The target was an Hsp20/alpha crystallin family protein.

Target sequence: MTRHRPEHAMELYRDDDTYVVYVELPGYDESEIDIRWHDRRLTISAERTTDDDRRAVFHRSMGLPREIHADAIDATYEEGVLEVTLPIADPGSRPGQEISLD

Starting minibinder: PLYEKKFTIKIGKYTVKIKIEIHEEYVEVSAYIDSPNIIANYPEIQVVDDIEGLLKNKKKLKKLINKLYDEVIEKAKEVLAKN

Modelled complex:
């Protein structure tokens, strides 16, 4: 449990060869949520106007250290929780760069 | 968090709360704004496979934090310009 509990908590998991990101976004319609993947970064944006004409803005950008099959990214939004799955393109490789000893 | 730093800056009339955190699996810089006309939260996160290696490389760590901070400030200015 973190000492900071922002209204829109986010969790990242790695399940085998897939990153799974959960984001709590209660009170949004799907049409108010924008999800993009570009250049190793997942961006989740949501904005709405509250009943008292106040802007509520959520924007989260997350860089991942592995290559992702962009065409296989899946996102679902149910019961106020956004779930994004990002399949790793090269799941058998070790992270980082291998250096040869020649 | 393995490391946490909080401070406040001003962008125009807005007070912006900045948080820098290092966790076992990621580095985060975020901005939070709570004002009469806008409530906003924009974390910029970088997931890191080898956090211990990063912590031992002070130059690389500082460069990452500065990159994330610059992105947070740029986004904050963009969002606040709409108000």
């Amino acid at each position: 449990m973190t000492r900071h509990r922002p209204e829109h908590a986010m969790e990242l998991y790695r399940d085998d060869d897939t990153y799974v990101v959960y984001v709590e976004l209660p009170g949004y319609d799907e049409s108010e949520i924008d999800i993009r993947w570009h250049d190793r970064r997942l961006t989740i944006s949501a904005e709405r106007t509250t009943d008292d004409d106040r802007r509520a803005v959520f924007h989260r950008s997350m860089g991942l250290p592995r290559e992702i099959h962009a065409d296989a990214i899946d996102a679902t939004y149910e019961e106020g929780v956004l779930e994004v799955t990002l399949p790793i393109a090269d799941p058998g490789s070790r992270p980082g760069q291998e250096i040869s000893l020649d | 968090p393995l490391y946490e730093k909080k401070f406040t800056i001003k962008i125009g009339k807005y007070t912006v709360k900045i948080k820098i955190e290092i966790h076992e699996e990621y580095v985060e810089v975020s901005a939070y704004i709570d004002s009469p006309n806008i409530i906003a939260n924009y974390p910029e996160i970088q997931v890191v496979d080898d956090i211990e290696g990063l912590l031992k490389n002070k130059k690389k760590l500082k460069k990452l934090i500065n990159k994330l901070y610059d992105e947070v400030i740029e986004k904050a200015k963009e969002v606040l310009a709409k108000n």

All structures and binding outcomes here were computed predictions, and none came from an assay.

Trial 1 changed binder asparagine 41 to aspartate and glutamine 46 to leucine. Against the starting design, predicted binding was a tie. Both positions lay on binder strand 4, which paired with a target strand. Asp41 kept the backbone hydrogen bonds to target Val57 and His59 and added a salt bridge to Arg60. Leu46 still lay against target Gly63 but could not hydrogen-bond to its backbone as glutamine had. The start remained the working design.

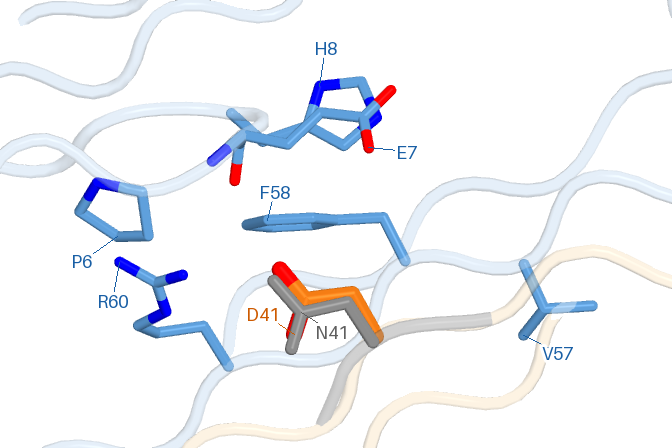
Asparagine 41 to aspartate, with the old side chain in gray, the new one in orange, and target residues including Val57, Phe58 and Arg60 in blue. Each close-up shows one of several predicted models, with close polar atoms joined by dashes; the discussion ignores those that don't recur across predictions.

Trial 2 changed glutamate 4 to glutamine and aspartate 34 to glutamate. With these in place, the binder was expected to bind about the same. Position 34, on strand 3, reached target Arg54 with either acid, suggesting that this salt bridge tolerated the extra length. Position 4, on strand 1, gave up only a glancing contact with target His4. Neither replacement was kept.

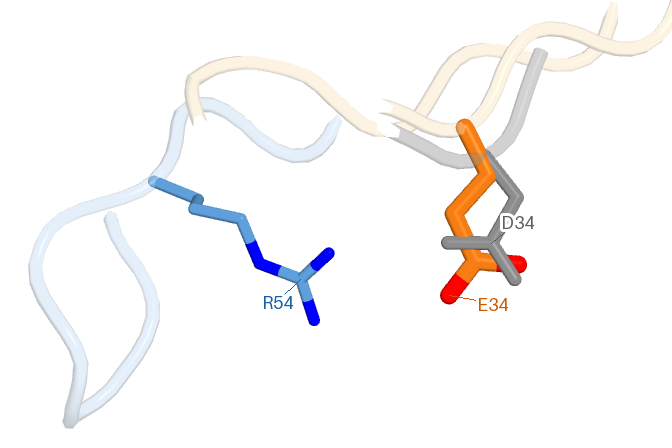
Aspartate 34 to glutamate, beside target Arg54.

Trial 3 introduced glutamate 4 to leucine and glutamate 44 to arginine, and the modelled complex was tighter. The contacts did not explain why. Leu4 had no lasting contact with the target. On strand 4, Glu44 had formed a salt bridge with target Arg41 and a hydrogen bond with Ser61, whereas Arg44 rested on that serine and brought a like charge near the arginine. Neither replacement could be credited alone, and both entered the working design.

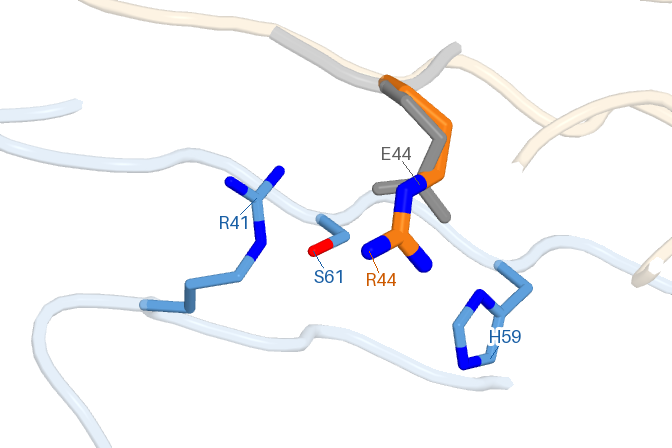
Glutamate 44 to arginine, with target Arg41, His59 and Ser61.

Trial 4 assessed arginine 44 to alanine, and the variant was predicted to bind as strongly as the working design. Alanine removed the like-charge pairing but hardly reached target Arg41 or Ser61, while binder Glu71 picked up a hydrogen bond to that serine. The long side chain therefore seemed dispensable, though Arg44 stayed.

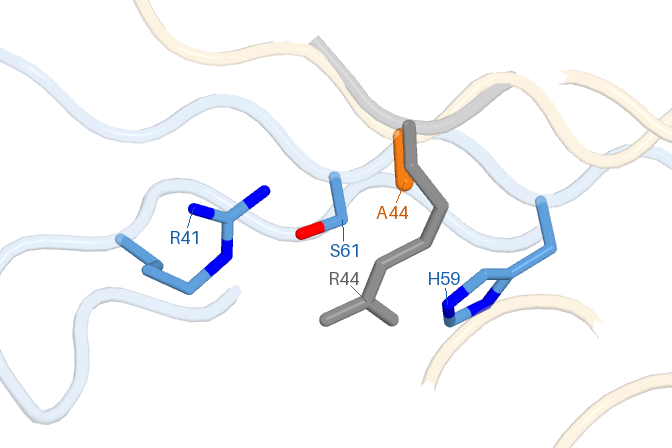
Arginine 44 to alanine, with target Arg41, His59 and Ser61.

Trial 5 set tyrosine 42 to phenylalanine and aspartate 49 to valine against the working design, which held the predicted advantage. On strand 4, Tyr42 had contacted target Val57 and His59, while Phe42 met Phe58 and His59. In the following loop, Val49 lost the aspartate's packing against target Pro65 and its salt bridge to Arg66. The binder also shifted, and its Asp34 parted from target Arg54. Losing these charge pairs may have been the cost, but the replacements were not separated. Both were dropped.

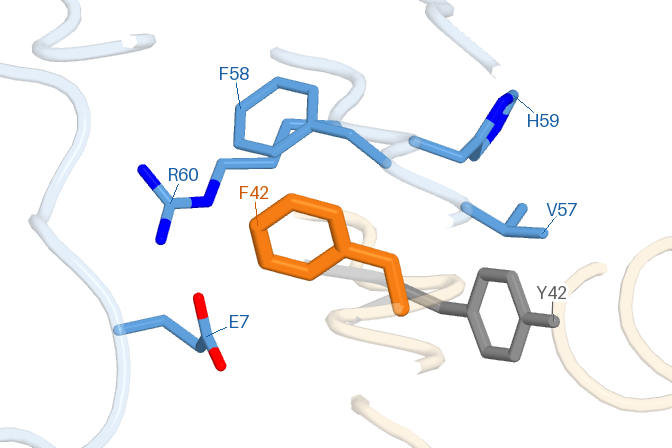
Tyrosine 42 to phenylalanine, near target Val57, Phe58, His59 and Arg60.

Trial 6 changed tyrosine 42 to isoleucine. With this in place, the binder was expected to bind far better. The tyrosine had lain against target Val57 and His59, yet isoleucine only grazed His59, so direct contact did not account for the gain. Beta-branched side chains favor strand geometry, and isoleucine may have steadied strand 4 for pairing with the target. Ile42 joined the working design.

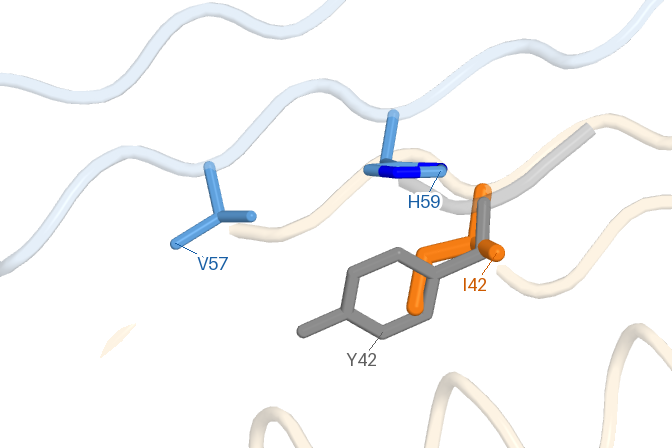
Tyrosine 42 to isoleucine, beside target Val57 and His59.

Trial 7 introduced isoleucine 39 to glutamate and valine 47 to phenylalanine, and the modelled complex was weaker. Both strand 4 positions kept their backbone hydrogen bonds. Glu39 traded packing against target Arg54 and Ala56 for a salt bridge to Arg54. Phe47 occupied the valine's hydrophobic patch of target Leu12, Met62, Leu64 and Pro65 and also reached Met10, which lost contact with binder Tyr26 and Ile45. The ring may have crowded its neighbors, or the lost packing at position 39 may have mattered. Neither was kept.

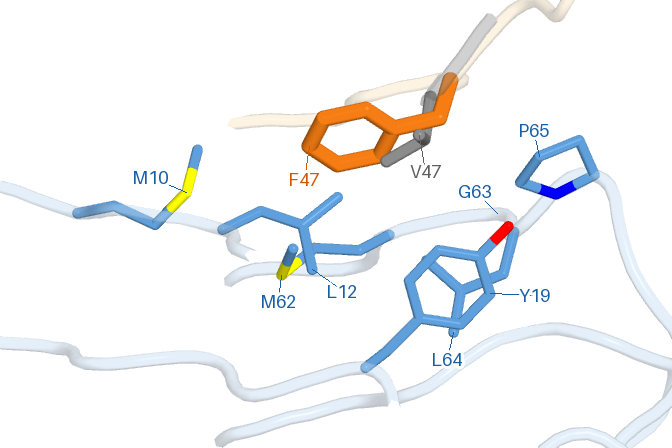
Valine 47 to phenylalanine, among target Met10, Leu12, Met62, Leu64 and Pro65.

Trial 8 assessed glutamate 28 to methionine, and the variant was predicted to bind about as well as the working design. This strand 3 position made no persistent target contact with either side chain, which probably explained its indifference to losing a charge. Glu28 stayed.

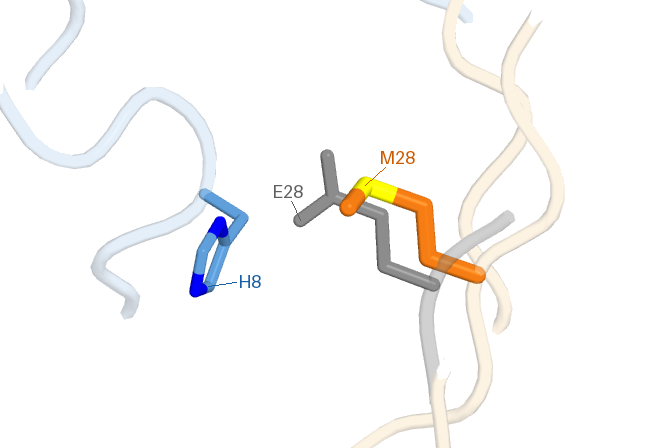
Glutamate 28 to methionine, shown with target His8.

Trial 9 compared arginine 44 to lysine plus glutamine 46 to leucine with the working design, and computed binding was a tie. Lys44 kept the positive charge near target Arg41 and the contact with Ser61 but lost the arginine's hydrogen bonds to His59. Leu46 again gave up the bond to target Gly63. These side-chain bonds appeared to contribute little, and the working design was unchanged.

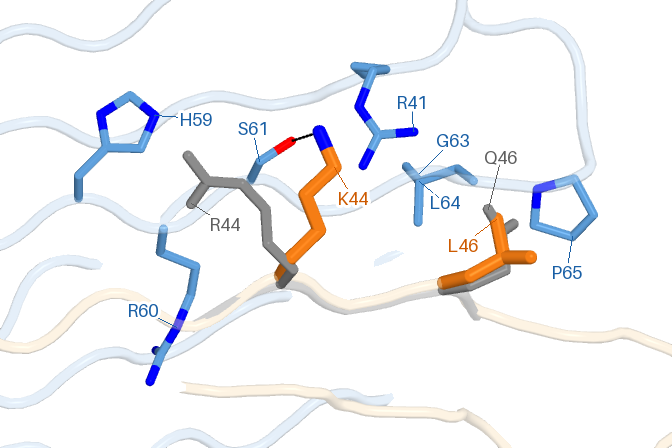
Arginine 44 to lysine and glutamine 46 to leucine, with target Arg41, His59, Ser61 and Gly63.

Trial 10 changed proline 43 to alanine and lysine 82 to glutamine. With both in place, the binder was expected to bind better. Proline lacks a backbone amide hydrogen, and in the middle of strand 4 it had paired only with target Ser61. Ala43 kept that pairing and added a backbone hydrogen bond to target His59, plausibly filling a gap between the strands. On helix 2, Gln82 hydrogen-bonded to target Arg55, where lysine had placed a like charge. Either could have helped, and both were carried forward.

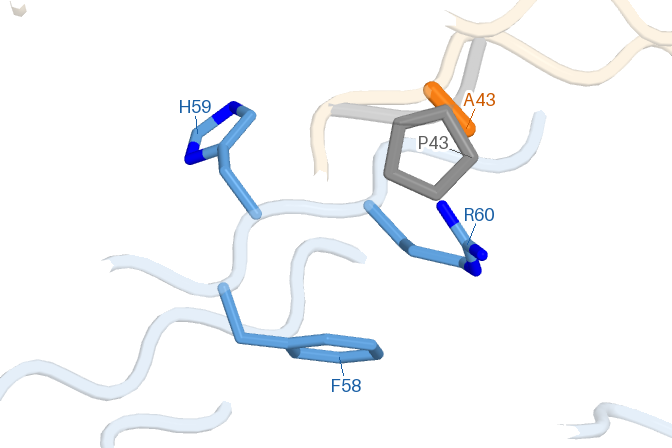
Proline 43 to alanine, beside target Phe58, His59 and Arg60.

Trial 11 introduced aspartate 49 to glutamate and glutamine 82 to lysine, and the modelled complex was about as tight as before. Glu49 preserved the contact with target Pro65 and the salt bridge to Arg66. Lys82 restored the like charge beside target Arg55 without evident cost. This pointed to Ala43 as the likelier source of the preceding gain, although Glu49 could have masked a penalty. Neither replacement was kept.

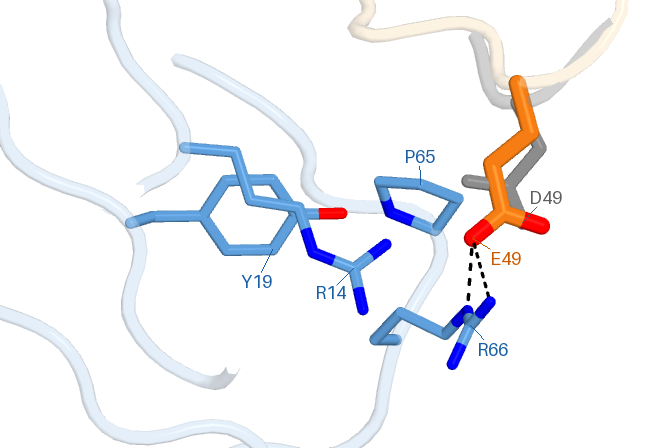
Aspartate 49 to glutamate, with target Arg14, Tyr19, Pro65 and Arg66.

Trial 12 assessed alanine 40 to valine with arginine 44 to aspartate, and the variant was predicted to bind as strongly as the working design. On strand 4, Val40 only brushed target Val57, as alanine had. Asp44 formed a salt bridge with target Arg41 but let go of His59 and Ser61. Matching the target's charge here brought no apparent net benefit, and both replacements were set aside.

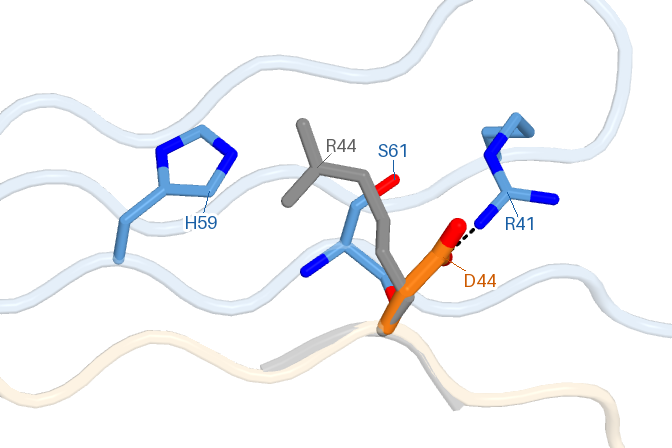
Arginine 44 to aspartate, with target Arg41, His59 and Ser61.

Trial 13 weighed lysine 75 to asparagine against the working design, and neither had a predicted advantage. From helix 2, Asn75 still touched target His59 and added a hydrogen bond to it, while binder Arg44 lost its own bond to that histidine. One partner may simply have substituted for another. Lys75 stayed.

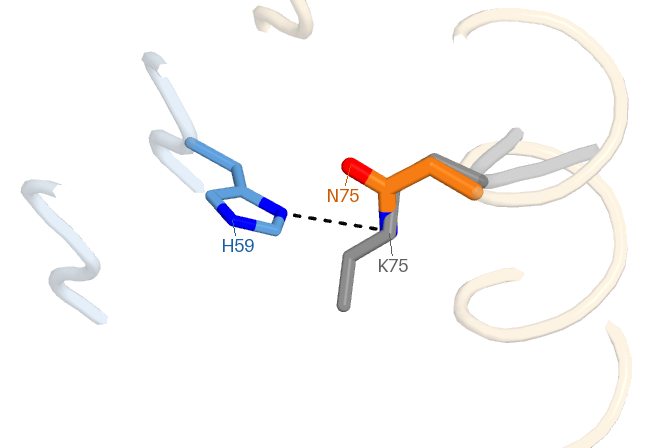
Lysine 75 to asparagine, beside target His59.

Trial 14 changed arginine 44 to leucine and valine 79 to methionine. With these in place, the binder was expected to bind much the same. Leu44 rested against target Ser61, shedding both the like charge near Arg41 and the hydrogen bond to His59. On helix 2, Met79 kept the valine's backbone bond to target Arg55 and its packing against Val57, suggesting room for either nonpolar side chain. Neither was adopted.

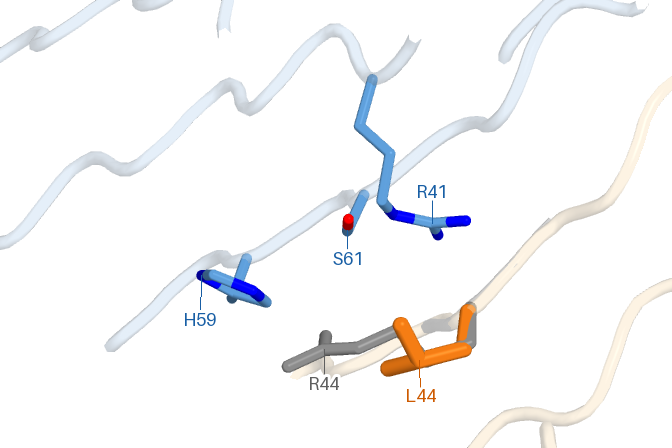
Arginine 44 to leucine, with target Arg41, His59 and Ser61.

Trial 15 introduced asparagine 37 to glycine and lysine 75 to glutamate, and the modelled complex was neither clearly tighter nor weaker. Loop position 37 held target Arg55 through a backbone hydrogen bond, which glycine could also supply. Glu75 lay against target His59 as lysine had, despite the reversed charge. The working design was unchanged.

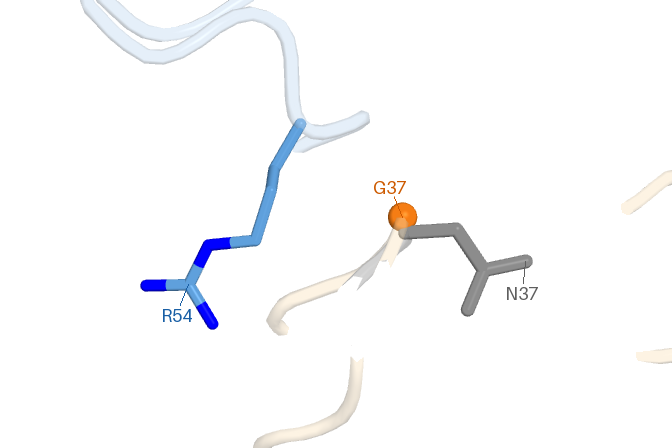
Asparagine 37 to glycine, near target Arg54.

Trial 16 assessed glutamine 46 to leucine alone, and the variant was predicted to bind about as strongly as the working design. Leucine kept the contact with target Gly63 and lost the hydrogen bond to its backbone, supporting the earlier inference that this bond mattered little. Gln46 stayed.

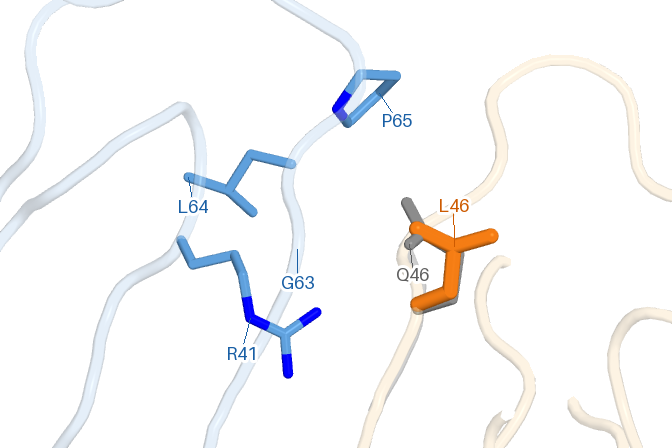
Glutamine 46 to leucine, with target Arg41, Gly63, Leu64 and Pro65.

The best design overall was that of trial 10, predicted to bind far better than the start and modelled with a confident interface. It carried glutamate 4 to leucine, tyrosine 42 to isoleucine, proline 43 to alanine, glutamate 44 to arginine and lysine 82 to glutamine.

Final sequence: PLYLKKFTIKIGKYTVKIKIEIHEEYVEVSAYIDSPNIIANIARIQVVDDIEGLLKNKKKLKKLINKLYDEVIEKAKEVLAQN

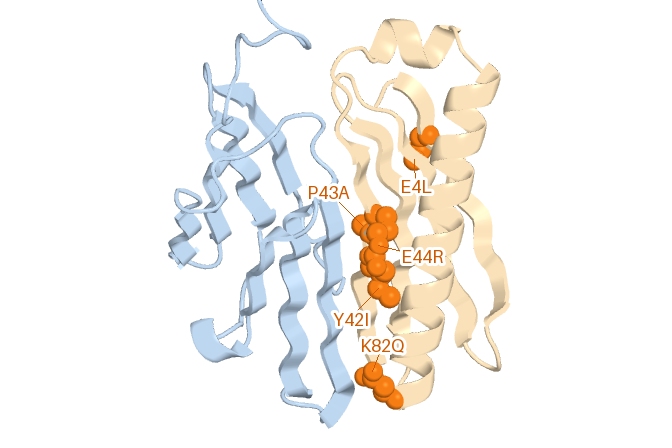
The whole final complex, with the target in pale blue, the binder in pale orange and side chains that differ from the start as orange spheres.

The predictions favored a binder that paired its backbone with the target strand from Arg55 to Gly63, through binder positions 37, 39, 41, 43, 45 and 47. Strand-compatible residues seemed to matter most: isoleucine rather than an aromatic ring at 42, and probably a residue with a free backbone amide, such as alanine, at 43. Aliphatic side chains supplied the packing, with binder Ile39 against target Arg54 and Ala56, and binder Ile45 and Val47 over the target patch of Met10, Leu12, Met62, Leu64 and Pro65. Acids of either length at binder positions 34 and 49 met target Arg54 and Arg66 at the two ends, and a nonpolar residue at 79 covered target Val57.

Binder positions 44, 46 and 75 tolerated varied chemistry, and variants with new salt bridges along the strand showed no predicted gain. The predictions argued against proline within the pairing strand and, with the caution that these were tried only in pairs, against glutamate at 39 with phenylalanine at 47, and against phenylalanine at 42 with loss of the acid at 49.